A minibinder for the pre-rRNA-processing protein TSR2 homolog

The starting design is a 79-residue minibinder that lays its first strand alongside a strand of its target, the TSR2 homolog from Ovalentaria. The structures and binding changes described here are a computational model's predictions, not observations.

Target: MAAAAASREIFTEGVRAVLHTWPVLQIAVDNGFGGVYGQQKADWIVDVVQQYFHDNADLQQYEVEDFIAELMDQEFNTVVDDGSLPQVSISLLQMFSQWQQGALEQLKHTINTLTQNKSQRAKVTAQPTQSDEESDGETQVRLT

Starting design: MIRDALAFGNYFLIIYYENGKFYLELLKYDEYEYEIIAETDDIEEVYETAKKIMEDDASEEQLIAIRKLLKRLISLYNQ

Here is the predicted structure of the unmutated complex.
Amino acid sequence: MAAAAASREIFTEGVRAVLHTWPVLQIAVDNGFGGVYGQQKADWIVDVVQQYFHDNADLQQYEVEDFIAELMDQEFNTVVDDGSLPQVSISLLQMFSQWQQGALEQLKHTINTLTQNKSQRAKVTAQPTQSDEESDGETQVRLT
Amino acid sequence: MIRDALAFGNYFLIIYYENGKFYLELLKYDEYEYEIIAETDDIEEVYETAKKIMEDDASEEQLIAIRKLLKRLISLYNQ
């Protein structure tokens, strides 16, 4: 079954969910490794990655890993070697396979599971929100 | 300023050159603070300090990654 063009946006949302829950990208953006436009770069990378899947038939896991690693190196001067690239790549391939098969409810469920797992990890390891302390204390502890 | 980073284990190792010195910084994923762990005009001190932080558990690929970052810095600033 060929993928429906009207549902293409669901795969893009899946890519966004994977990349927004990936600590390496979030930390790189938050700490300015991409420069002053790091968040815009991160948003653009979502589009680049979804297009990469649509432009290339039969991507293998190592090809996805290499593509994402190259994007992080080129755009954020970051070598990714924390063991996370395989899992990121498998998640993206799973979502693209679900999209190609027209399994859109399964894809939506996979997306929701990713965001729920991120919330649980964030609750255990990071403070979600406090009214005034996070606005000040987290932004910069080192000044040159 | 060009900053090069390696995501390793639960850390970023950050390397850059500024005002005649090399800096090696450590950033843990969940602490939100930088720690300067080397500030020197000796690039070899940066490499040796990075190796110590990565401990004996660093894989060959991870050690190659550190050399890649240092080589990039050396090519830009040529000491």

The binder's A5 and A7 form backbone hydrogen bonds with the target's N77, V79, D81 and D82. Its F12, I14 and Y29 cover a hydrophobic patch made of the target's P23, V24, I27 and F33. From its second helix, L69 meets the target's V79, while K68 and R72 form salt bridges with D73. Substitutions always refer to the binder, and each design is compared with the reference, the best design so far.

Are D4S, L6W, F12I and I36Y together predicted to make this binder stickier to the target?

Result: No, less sticky. In strand 2, I12 keeps the target's I27 and F33 but loses V24, which F12 reached. W6 meets the target's V79 as leucine did, and positions 4 and 36 contribute little either way. Thinner coverage of the hydrophobic patch may be the cost, though no substitution is isolated.

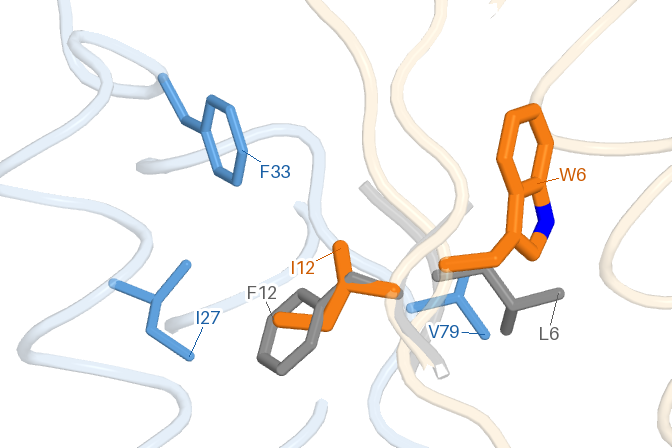
F12I and L6W near the target's I27, F33 and V79, with old side chains gray, new ones orange and target residues blue. The close-ups each come from a single predicted structure, whose polar contacts are dashed; the text counts only contacts that most of the models share.

Is the D4F, D30S variant expected to bind less or more avidly than the reference?

Result: More avidly. In strand 1, D4 only grazes the target's N77, whereas F4 rests against it. Loop position 30 makes no lasting contact. The binder's R3 gains hydrogen bonds to the target's N31 and N77, although Y34 and K68 lose their partners. Both substitutions also remove negative charge, which may suit this acidic site. This design becomes the reference.

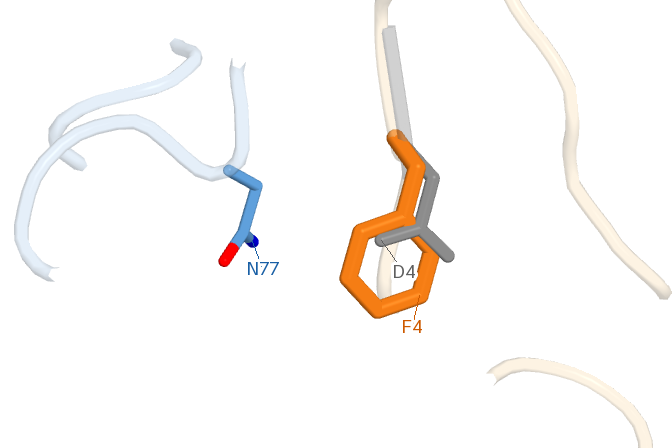
D4F beside the target's N77.

What verdict would you give F4I, L6R, L27I and Y29F for predicted binding?

Result: Very unfavourable; binding goes far down. I4 gives up the close fit against the target's N77, and F29, lacking a hydroxyl, loses the loop's hydrogen bond to D82. A new salt bridge from R6 to the target's D81 and closer contact between the binder's I27 and the target's I27 evidently do not compensate.

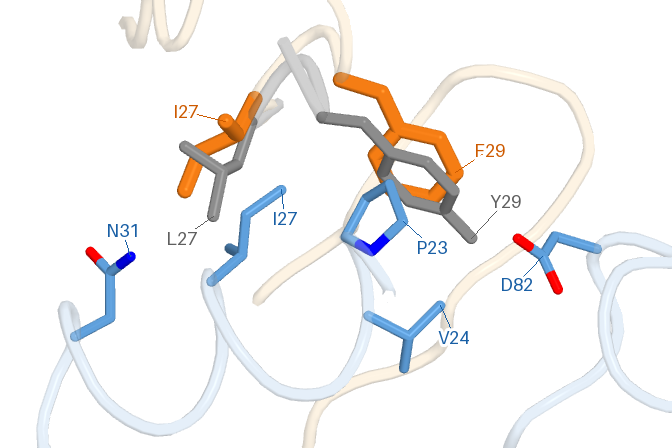
Y29F and L27I with the target's P23, V24, I27, N31 and D82.

Tighter or looser predicted binding after R3Q?

Result: Looser. Glutamine keeps this loop residue's contacts with the target's N31, F33 and N77, while the binder's Y32 loses the target's D30. The local contacts offer no explanation, but losing a positive charge near an acidic surface could matter.

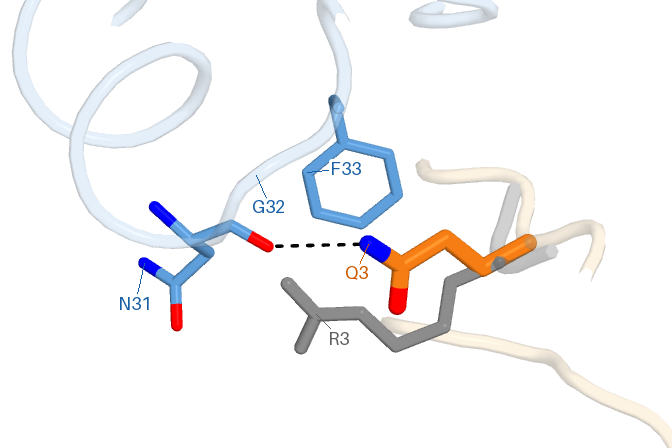
R3Q near the target's N31, G32 and F33.

Does F4S make the modelled binder stickier?

Result: No, less sticky. Serine only brushes the target's N77 and F33, and the binder moves, its Y32 leaving the target's I27 and D30. This lone substitution suggests that the broad ring of F4 helps seat strand 1.

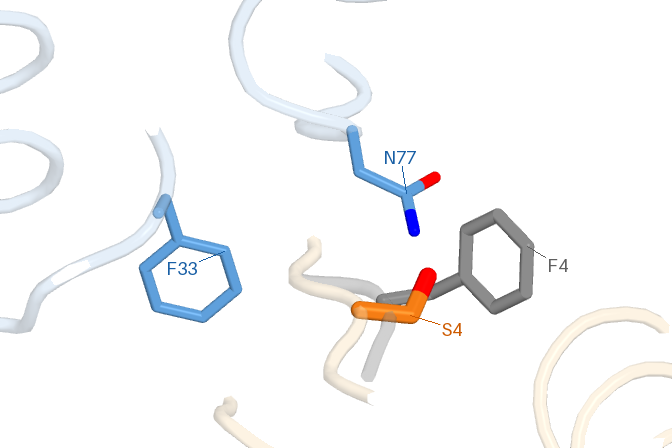
F4S beside the target's F33 and N77.

Should we expect the G9N variant to bind less or more avidly?

Result: About equally avidly. Glycine and asparagine both skim the target's D82 from a loop, and asparagine also skims D81 without forming a hydrogen bond. The reference stays.

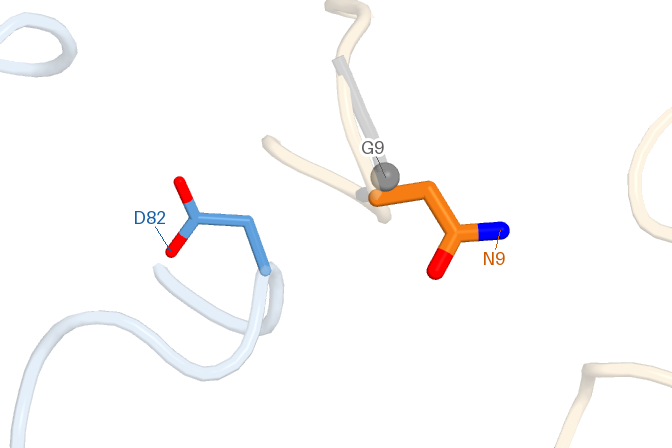
G9N near the target's D82.

What is the computed verdict on F8Y?

Result: Neutral; binding is flat. Either ring, in strand 1, lies at the fringe of the target's D81 and D82. The binder shifts, regaining K68's salt bridge to the target's D73 but losing Q62's hydrogen bond to D81. The substitution is not kept.

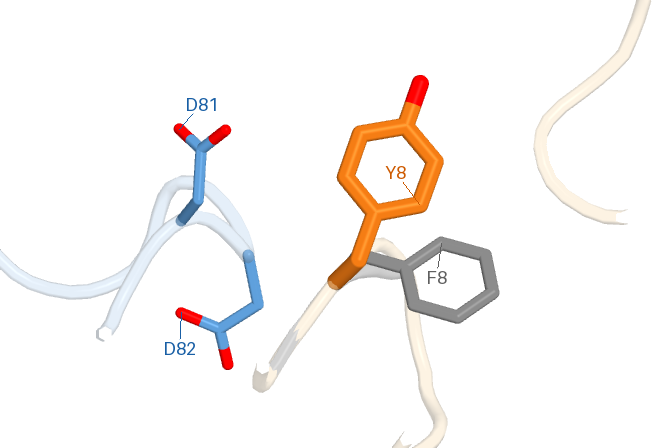
F8Y beside the target's D81 and D82.

Is binding predicted to be tighter or looser after Q62R?

Result: Tighter. From helix 2, glutamine already hydrogen-bonds to the backbone of the target's D81. Arginine keeps that bond and adds a salt bridge to the side chain, the likely source of the gain. Q62R joins the reference.

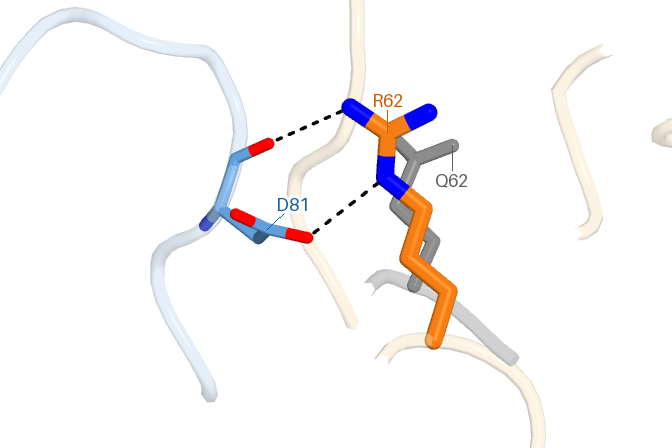
Q62R with the target's D81.

Do R3K, G9D, S30Q and A65D make the binder stickier in the model?

Result: No, about equally sticky. K3 retains a positive charge and contact with the target's F33, while loop positions 9 and 30 remain peripheral. In helix 2, D65 still meets the target's V79 but brings a like charge near D81. The binder moves, and any opposing effects cannot be separated.

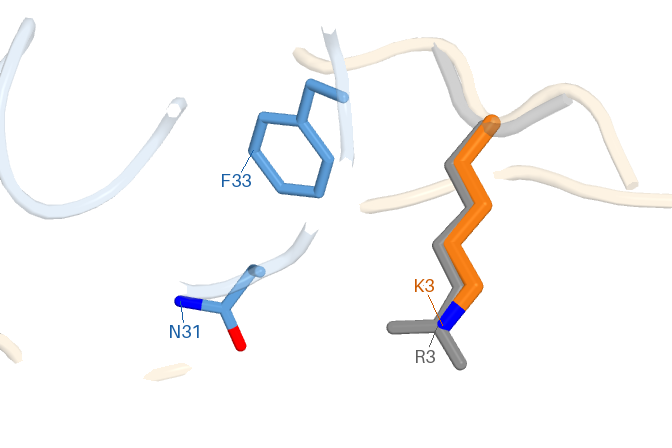
R3K near the target's N31 and F33.

Would the L26N variant be expected to bind less or more avidly?

Result: About equally avidly. Neither leucine nor asparagine at this strand 3 position holds on to the target. Despite some movement of the binder, the reference stands.

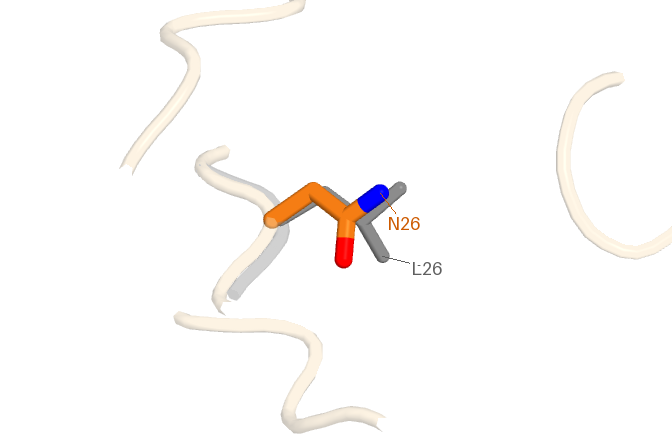
L26N, with no target residue close enough to be drawn.

How would you judge L6F, N10F, K28D and Y32R for predicted binding?

Result: Unfavourable; binding goes down. The binder's loop residue Y32 lies against the target's A122 and K123, whereas R32 merely grazes I27. F6 adds contact with the target's D81, but the binder's L69 loses V79. Positions 10 and 28 stay off the interface. Lost packing or the lost charge of K28 could be responsible.

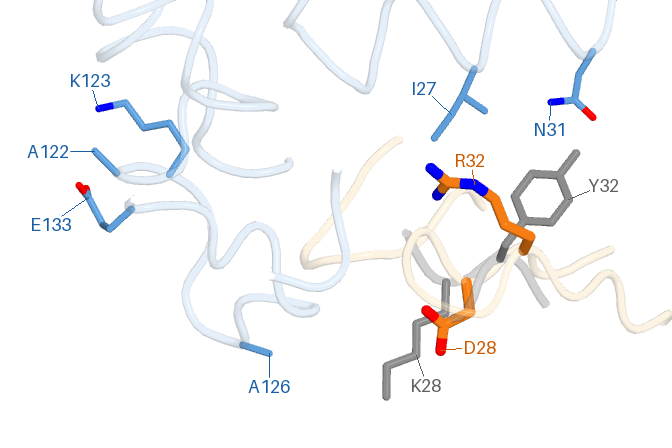
Y32R and K28D with the target's I27, N31, A122, K123, A126 and E133.

Tighter or looser computed binding after A7N, I14V, S30W and A65S?

Result: Looser. In strand 1, N7 trades the backbone-to-backbone bond with the target's D82 for one made by its side chain. V14 and S65 keep their target partners, F33 and V79, and W30 reaches P23. Disturbed strand pairing or weaker hydrophobic contact might outweigh that addition.

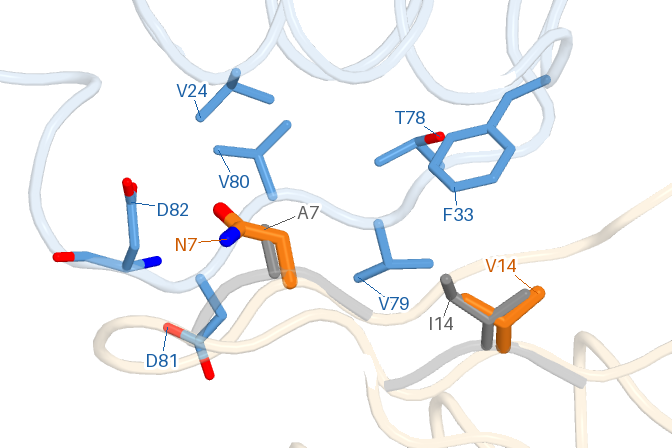
A7N and I14V with the target's V24, F33 and T78 through D82.

Are L26N, Y34P, D56K and S59T predicted to make the binder stickier?

Result: Yes, stickier. In its loop, P34 gives up tyrosine's hydrogen bond and packing with the target's N31. The other substitutions make no lasting contact, though the binder's R3 regains a backbone bond to the target's N77. Contacts explain little here; a stiffer loop or the added positive charge of D56K may help. All four enter the reference.

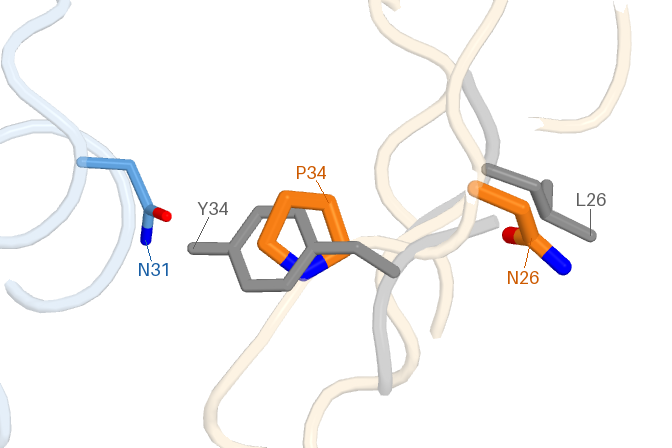
Y34P and L26N, with the target's N31.

Is the F8K variant predicted to bind less or more avidly?

Result: Far less avidly. F8 has only slight contact with the target's D81 and D82, so lysine might seem a natural partner for them. Yet the model cannot place this variant reliably, leaving its contacts unknown. The ring may support the binder's own structure.

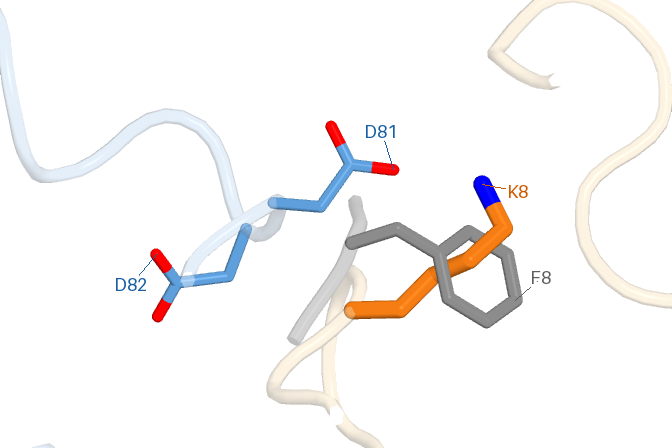
F8K near the target's D81 and D82.

What verdict does the model give P34L?

Result: Neutral; binding is flat. Neither loop residue engages the target persistently, and the binder's A5 loses the target's T78 at no clear cost. Proline stays, but its rigidity seems unlikely to explain the earlier gain.

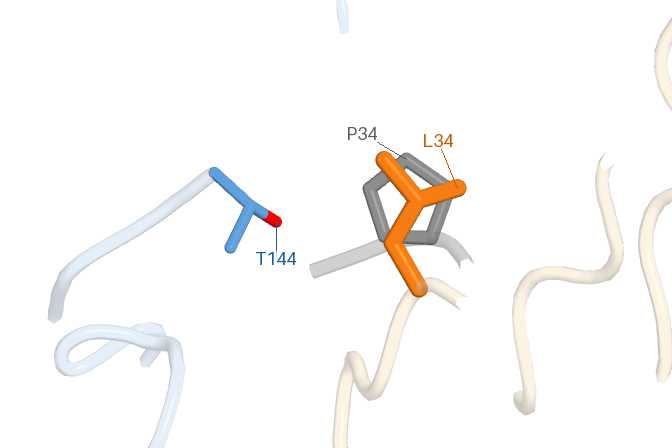
P34L with the target's T144.

Tighter or looser predicted binding after I14R?

Result: Much looser. R14 still meets the target's F33 from strand 2, but the binder shifts, with F12 losing the target's T78 and Y29 its packing against D82. A long, charged side chain probably fits poorly on this hydrophobic patch.

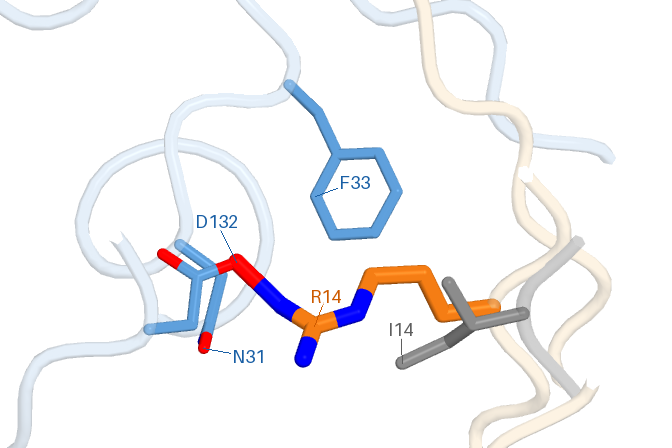
I14R with the target's N31, F33 and D132.

Is F8Y, applied to the current reference, expected to make the binder stickier?

Result: Yes, stickier. Y8 skirts the target's D81 and D82 just as F8 does. The binder's E61 moves near D81 and R62 loses packing there, so the contacts do not account for the gain. F8Y is kept, and its earlier neutral result suggests that its value depends on the surrounding sequence.

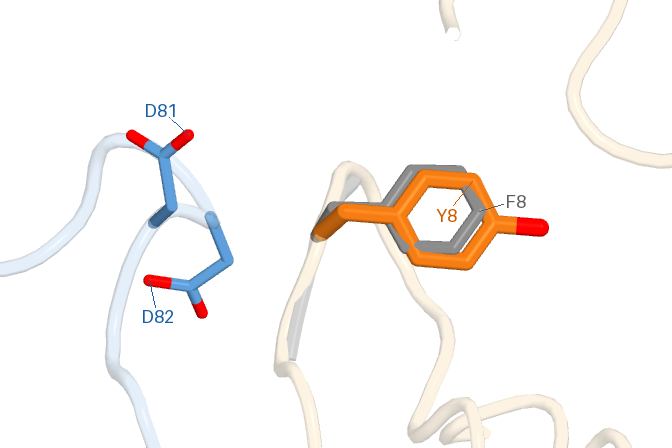
F8Y near the target's D81 and D82.

Does the E61N, A65I variant bind less or more avidly in the model?

Result: About equally avidly. In helix 2, N61 removes a like charge near the target's D81, and I65 sits more closely against V79 than alanine does. However, the binder's L69 loses V79, so one hydrophobic contact may simply replace another. Neither substitution is kept.

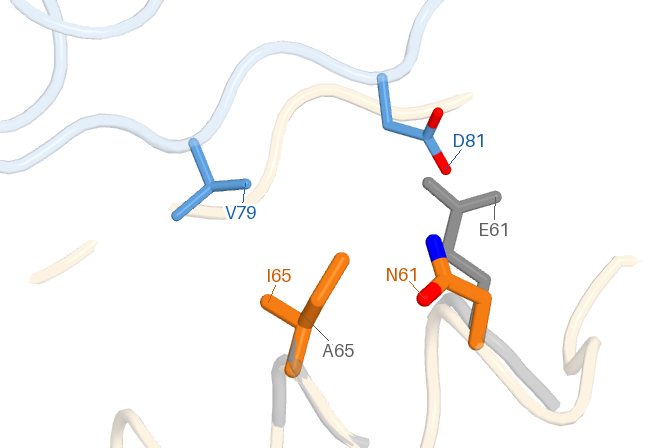
A65I and E61N with the target's V79 and D81.

What verdict would you give R3L and A5M for computed binding?

Result: Very unfavourable; binding goes far down. L3 loses arginine's charge, its hydrogen bonds to the target's N31 and N77, and its contact with F33. M5 preserves the strand pairing and reaches the target's I27 and A28, but the binder shifts and F12 loses the target's A28 and F33. Methionine may crowd F12 out, though either substitution could be responsible.

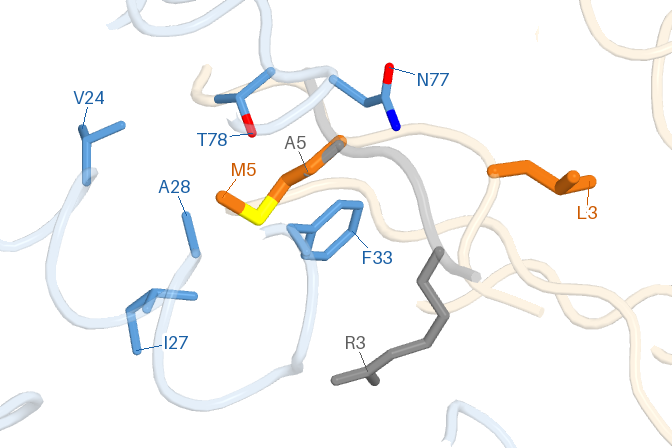
A5M and R3L with the target's V24, I27, A28, F33, N77 and T78.

The best design carries D4F, F8Y, L26N, D30S, Y34P, D56K, S59T and Q62R. It is predicted to bind far better than the start, with a confidently modelled interface.

Final design: MIRFALAYGNYFLIIYYENGKFYLENLKYSEYEPEIIAETDDIEEVYETAKKIMEKDATEERLIAIRKLLKRLISLYNQ

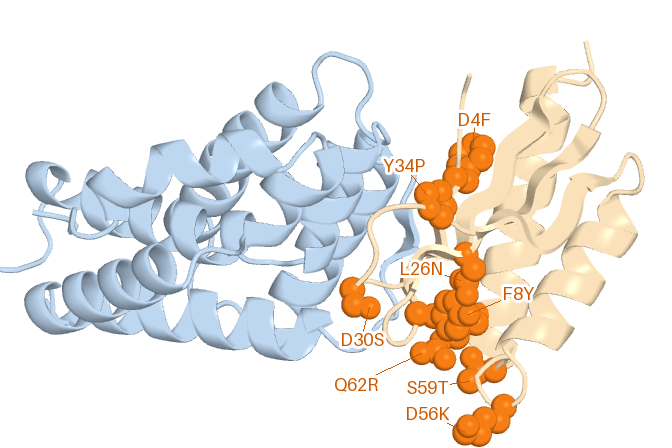
The final complex, target pale blue and binder pale orange, with side chains that differ from the start as orange spheres.

The predictions favor a binder whose first strand pairs with the target's N77 to D82 stretch, with small alanines at positions 5 and 7, L6 against the target's V79 and F4 against N77. Over the target's hydrophobic patch they favor F12, I14 and Y29, whose hydroxyl also bonds to D82. Position 3 seems to need a positive side chain, and position 8 an aromatic one, with tyrosine preferred in the final sequence. Helix 2 offers R62 to the target's D81, L69 to V79 and R72 to D73.

The predictions argue against serine at binder position 4, glutamine at 3, lysine at 8 and arginine at 14, so positive charge needs careful placement even on this acidic target. Enlarging positions 5, 6 or 7, shrinking F12 and removing Y29's hydroxyl also look risky, although those substitutions appear only in combinations.